# A helical minibinder against an Elizabethkingia PepSY-like protein

A tryptophan, the very last residue of the target chain, is the most distinctive member of a site otherwise formed by strands and loops. The target was a putative beta-lactamase-inhibitor-like, PepSY-like domain-containing protein from Elizabethkingia, and the binder was an 87-residue, three-helix miniprotein. All structures and changes in binding described here came from computation, not experiment.

Target sequence: MKKVFLTVLSVFTLSTAFISCNDGGDIAIETTEVKTTDLPVKAQAFLTAGYGDVQVKEVRKADIGDGKFAYTVELVDGSRIDFDNNGDWTTIDSKVKPVPTAAVPAAITAYIKTNYQPGDVITYINKNQKGYFVKITNNIKLTFDANGNFTNNGW

Starting binder: LYREMALQTRLFFMIINDMFSNPNLSEAIKKKQAELDKLLEELKKLLEEMKTSKNQREIKRRMQKIIREMLRIFRETRRIMRAEAAQ

Each trial edited the running best, initially the starting binder, and was compared with it.

## Trial 1: L11K, N22D and L47E

With L11K, N22D and L47E together, the binder scored far below the starting design. In helix 1, L11 had lain against target I29 and A62; in helix 2, L47 had met target T13 and T16. The binder's loop residue N22 had no lasting contact. No reliable pose emerged for the variant. Charging two interface leucines was a plausible cause, but no edit was isolated.

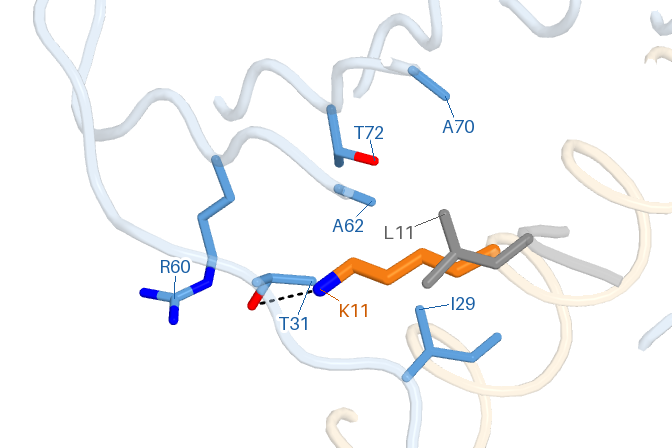
L11K near target I29, A62 and T72, with the old side chain gray, the new one orange and target residues blue. In every panel, a dashed line is a polar contact in that particular model; only those that persist from model to model count as bonds in the text.

## Trial 2: L71W

L71W raised predicted affinity and became the running best. This helix 3 position traded leucine's contact with target I27 for tryptophan's with target I29. The pose shifted, bringing binder I15 onto target I29 and taking binder M5 off target F18 and I19. A broad aromatic ring may have suited this hydrophobic stretch better.

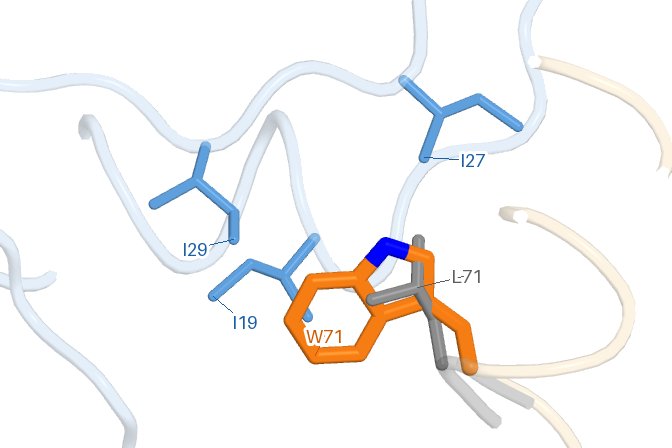
L71W with target I19, I27 and I29.

## Trial 3: D18Q

D18Q outperformed the running best in silico and was carried forward. In helix 1, aspartate had touched target I64 and formed a salt bridge with target K68. Glutamine gave up the ion pair but rested against both residues in a shifted pose. A neutral amide may have been easier to accommodate beside the isoleucine.

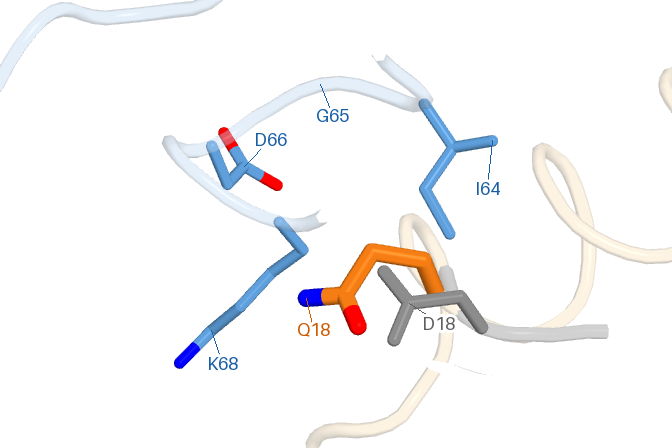
D18Q with target I64, D66 and K68.

## Trial 4: W71F

Predicted affinity held about steady with W71F, and the tryptophan stayed. It had contacted target C21, I27 and I29, whereas phenylalanine met target F18 and I27. Binder Q64 moved its hydrogen bond from target D26 to the backbone of I27, and binder K60 paired with target D26. Either ring apparently served this patch.

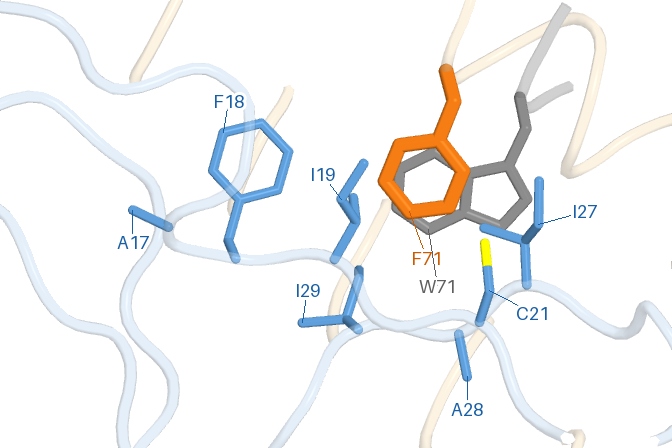
W71F with target F18, C21, I27 and I29.

## Trial 5: E35Q

E35Q scored level with the running best and was not kept. Neither side chain at this helix 2 position engaged the target consistently, so removing the charge probably mattered little to the interface.

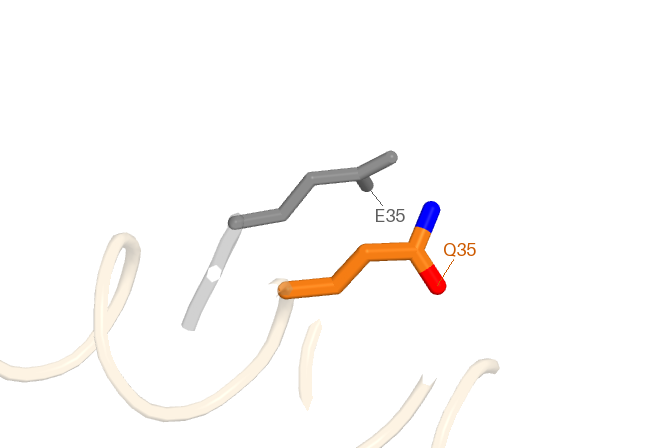
E35Q, with no target residue near enough to draw.

## Trial 6: D37K

D37K was predicted to impair binding and was dropped. In helix 2, D37 had formed a salt bridge with K130 in a target loop. Lysine put a positive charge there instead, probably turning attraction into repulsion. The bridge from binder R78 to target D66 also disappeared.

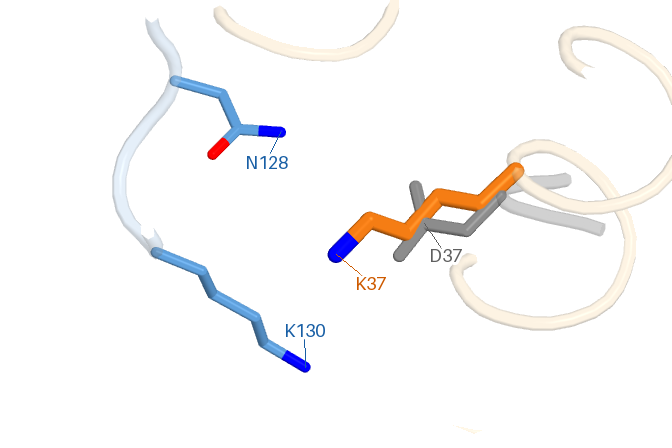
D37K with target N128 and K130.

## Trial 7: K51V

Predicted affinity fell sharply with K51V, which was discarded. Binder K51, in helix 2, had sat near the like charge of target K135. Valine made no stable contact, and the binder adopted a different pose. Removing a repulsion would ordinarily help, so the contacts did not explain this result.

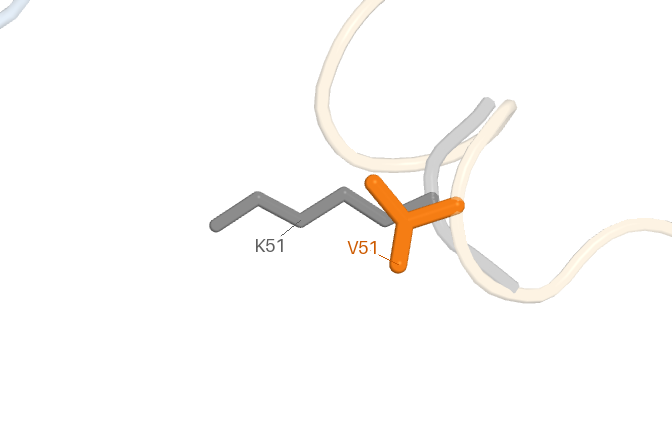
K51V, with the old binder overlaid on the new pose and no target residue near enough to draw.

## Trial 8: Q18D, K30R and I59V

Q18D, K30R and I59V together left predicted binding about the same and were not retained. Aspartate still touched target I64 and K68 and restored the salt bridge to the latter. Binder positions 30 and 59, in helices 2 and 3, had no persistent contacts before or after. Glutamine's earlier advantage was thus either dependent on context or masked by the other edits.

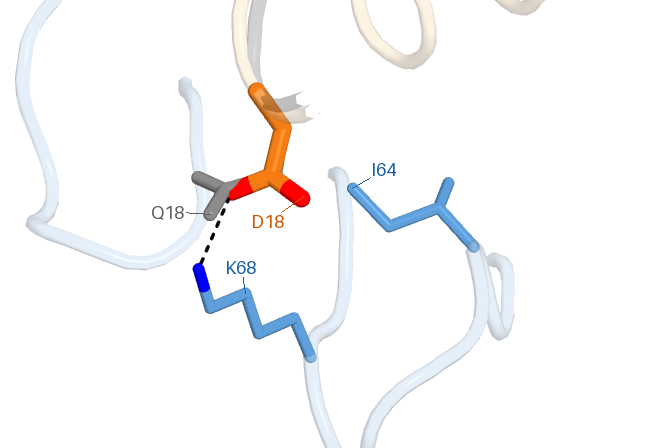
Q18D with target I64 and K68, the old binder overlaid on the new pose.

## Trial 9: I29L, K60A and W71F

The combination of I29L, K60A and W71F scored above the running best and replaced it. Binder positions 29 and 60, in helices 2 and 3, lacked steady contacts in either form. Phenylalanine retained tryptophan's contacts with target I27 and I29 and exchanged C21 for I19. Binder I15 and Q18 reached target F12, and Q18 gained a hydrogen bond to target D66. Since W71F alone had been neutral, the gain could be assigned only to the set.

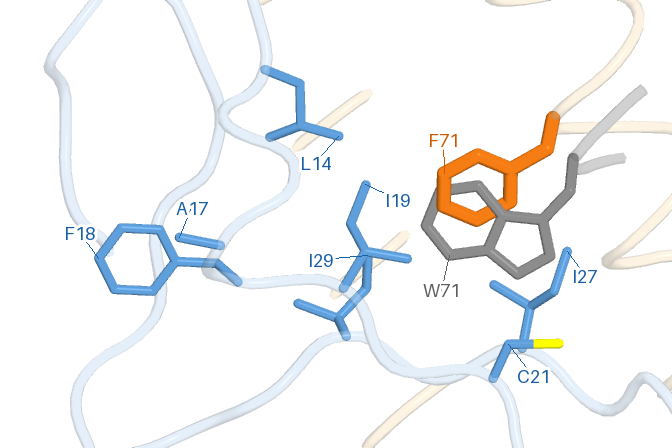
W71F with target I19, C21, I27 and I29.

## Trial 10: S21D

S21D underperformed in silico and was set aside. Serine and aspartate at this binder loop position both merely grazed target Q129. Binder Q18, however, lost its contact with target F12 and its hydrogen bond to target D66, suggesting an indirect effect.

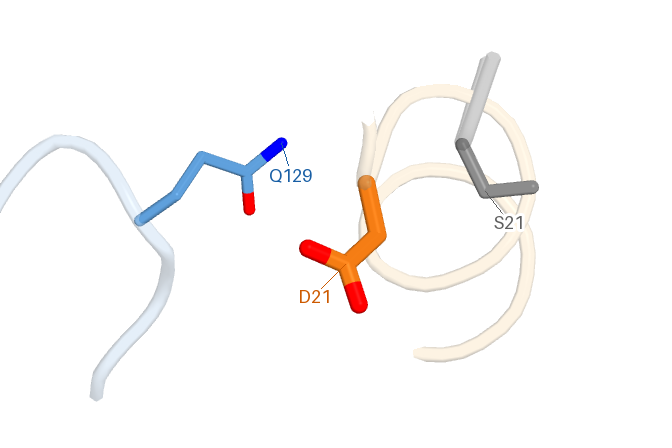
S21D beside target Q129.

## Trial 11: F13Q

F13Q lowered predicted affinity, so the phenylalanine remained. From helix 1, its ring had covered target N126, K127 and N128, while glutamine reached only N128. The salt bridge from binder D37 to target K130 was also lost. Although these target residues are polar, they seemed to favor a broad, flat partner.

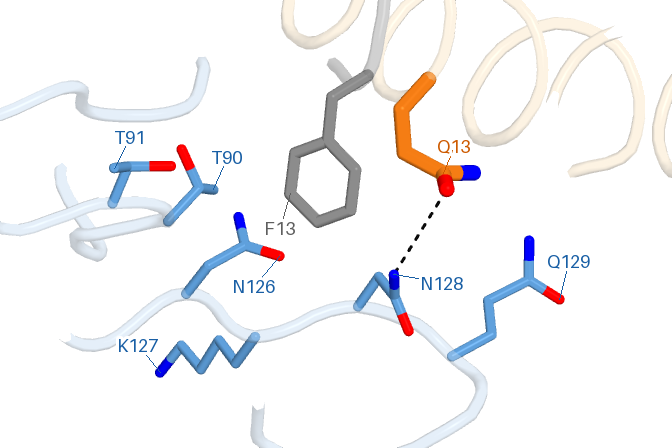
F13Q with target N126, K127 and N128.

## Trial 12: F13E, I15R and Q18E

A variant carrying F13E, I15R and Q18E scored below the running best and was rejected. Binder E13 replaced the ring's broad contact with a hydrogen bond to target N128. In helix 1, I15 had touched target F12, I29 and I64, but arginine kept only I64. Binder E18 formed a salt bridge with target K68 while losing target F12 and D66, and the pose shifted. The new polar bonds apparently did not repay the lost packing, though no single edit could be blamed.

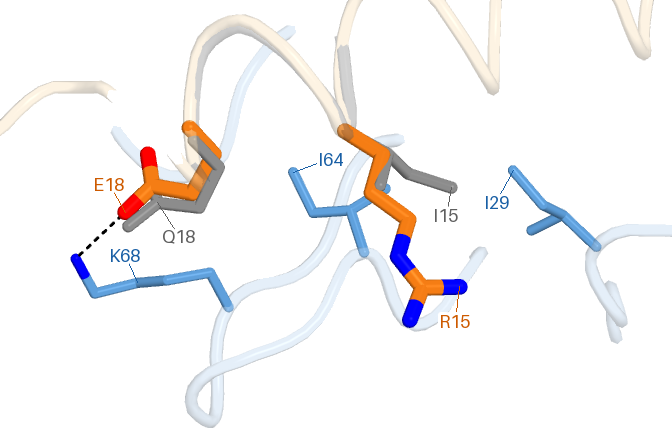
Q18E and I15R with target I29, I64 and K68, the old binder overlaid on the new pose.

## Trial 13: R68H

R68H was predicted to weaken binding and went no further. From helix 3, arginine had paired with target D26 and lain along target I27. Histidine held neither contact, and the binder took a different pose. Shorter and mostly uncharged, it probably lacked both the reach and the charge for this spot.

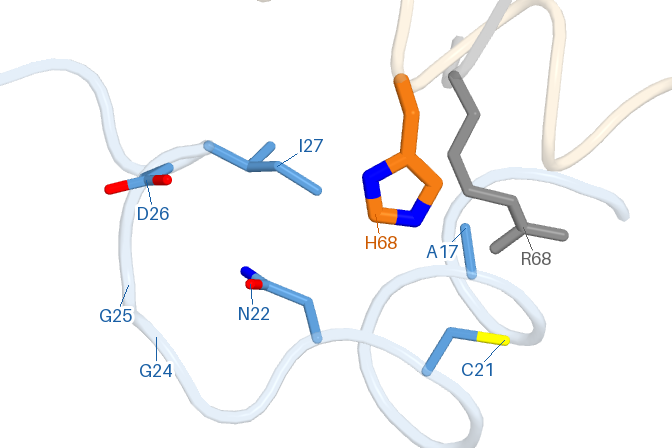
R68H with target D26 and I27.

## Trial 14: D37R

With D37R, predicted affinity fell, and the aspartate was retained. The salt bridge to target K130 gave way to glancing contacts with target N128, Q129 and K130 in a shifted pose. Both basic replacements had now fared worse, supporting the inference that an acid belonged here.

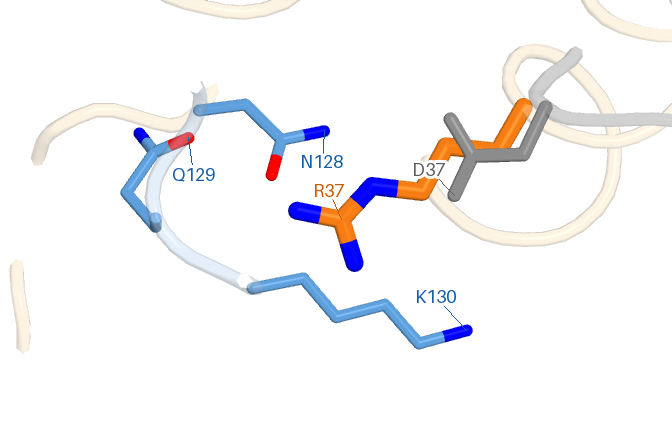
D37R with target N128, Q129 and K130.

## Trial 15: F13H, Q18F and Q33E

Together, F13H, Q18F and Q33E scored far below the running best and were discarded. Histidine only brushed target N126 and N128, where phenylalanine had lain firmly. Binder F18 still touched target I64, D66 and K68, but lost target F12 and the hydrogen bond to D66. Binder position 33, in helix 2, skimmed target K130 in both forms. Either helix 1 edit could have contributed, but their shares were unresolved.

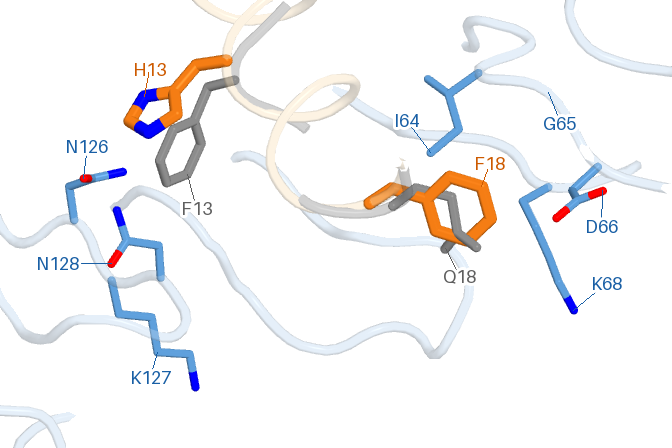
Q18F and F13H with target I64, D66, K68, N126 and N128.

## Trial 16: K44R

K44R made no appreciable difference to predicted affinity and was not adopted. In helix 2, lysine had hydrogen-bonded to target N126 and rested on the terminal tryptophan, target W155. Arginine kept only the tryptophan contact, suggesting that the hydrogen bond was dispensable with another long, basic side chain in place.

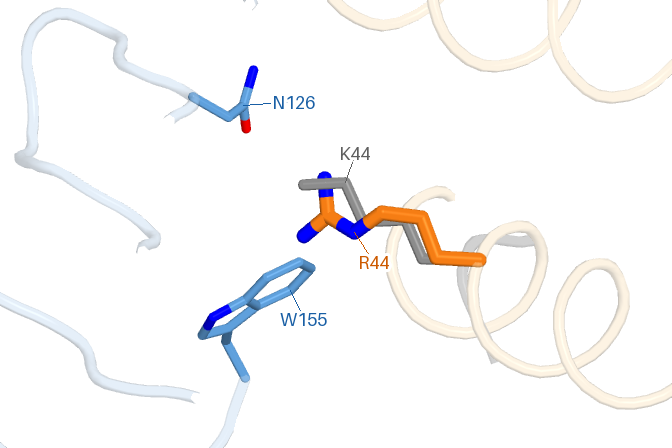
K44R with target N126 and W155.

## Trial 17: I15V

I15V roughly matched the running best in silico, and isoleucine stayed. Valine retained target I64 but lost target F12 and I29. As the pose shifted, binder L11 reached target T31 and binder F71 met target D26, perhaps compensating for the smaller side chain.

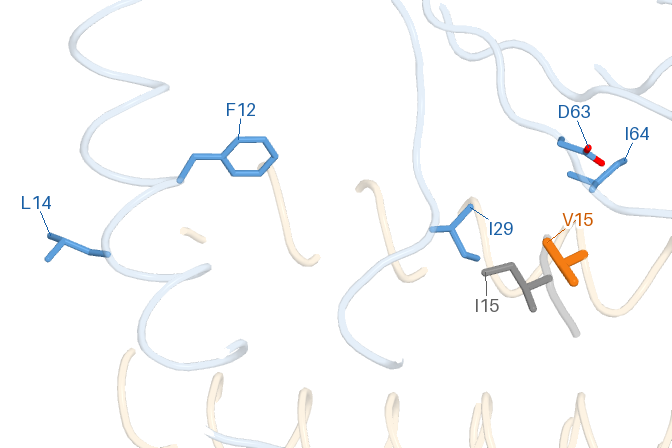
I15V with target F12, I29 and I64.

## The final design

The best design overall came from trial 9 and carried D18Q, I29L, K60A and L71F. It scored far above the starting binder, with a confidently modelled interface.

Final binder: LYREMALQTRLFFMIINQMFSNPNLSEALKKKQAELDKLLEELKKLLEEMKTSKNQREIARRMQKIIREMFRIFRETRRIMRAEAAQ

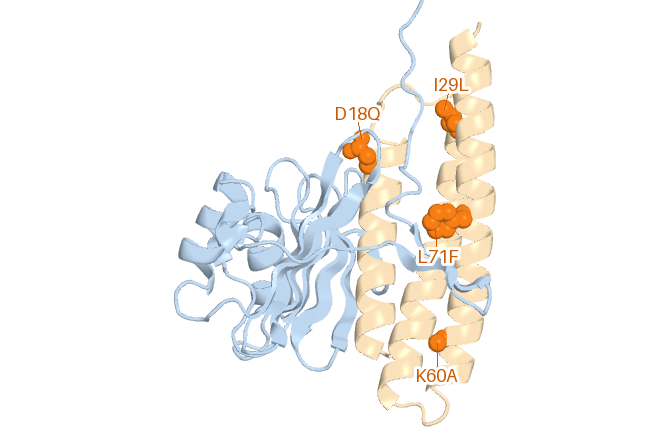
The final complex, with the target pale blue, the binder pale orange and side chains that differ from the start as orange spheres.

## What the target wants

The predictions favored a hydrophobic center with well-matched polar partners around it. Tryptophan or phenylalanine at binder position 71 suited the patch around target I27 and I29. Binder F13 served best across target N126 to N128, and position 15 accepted isoleucine or valine against target I64. Glutamine was favored at binder position 18, beside target D66 and K68, although aspartate was tolerated in one combination.

Among charged residues, the predictions favored aspartate at binder position 37 opposite target K130, arginine at 68 opposite target D26, and lysine or arginine at 44 against target W155. They argued against a base at binder position 37, glutamine at 13, histidine at 68, aspartate at 21 and, for unclear reasons, valine at 51. Charges at binder positions 11, 15 and 47 also appeared in lower-scoring designs, but only alongside other edits, so that warning was less certain.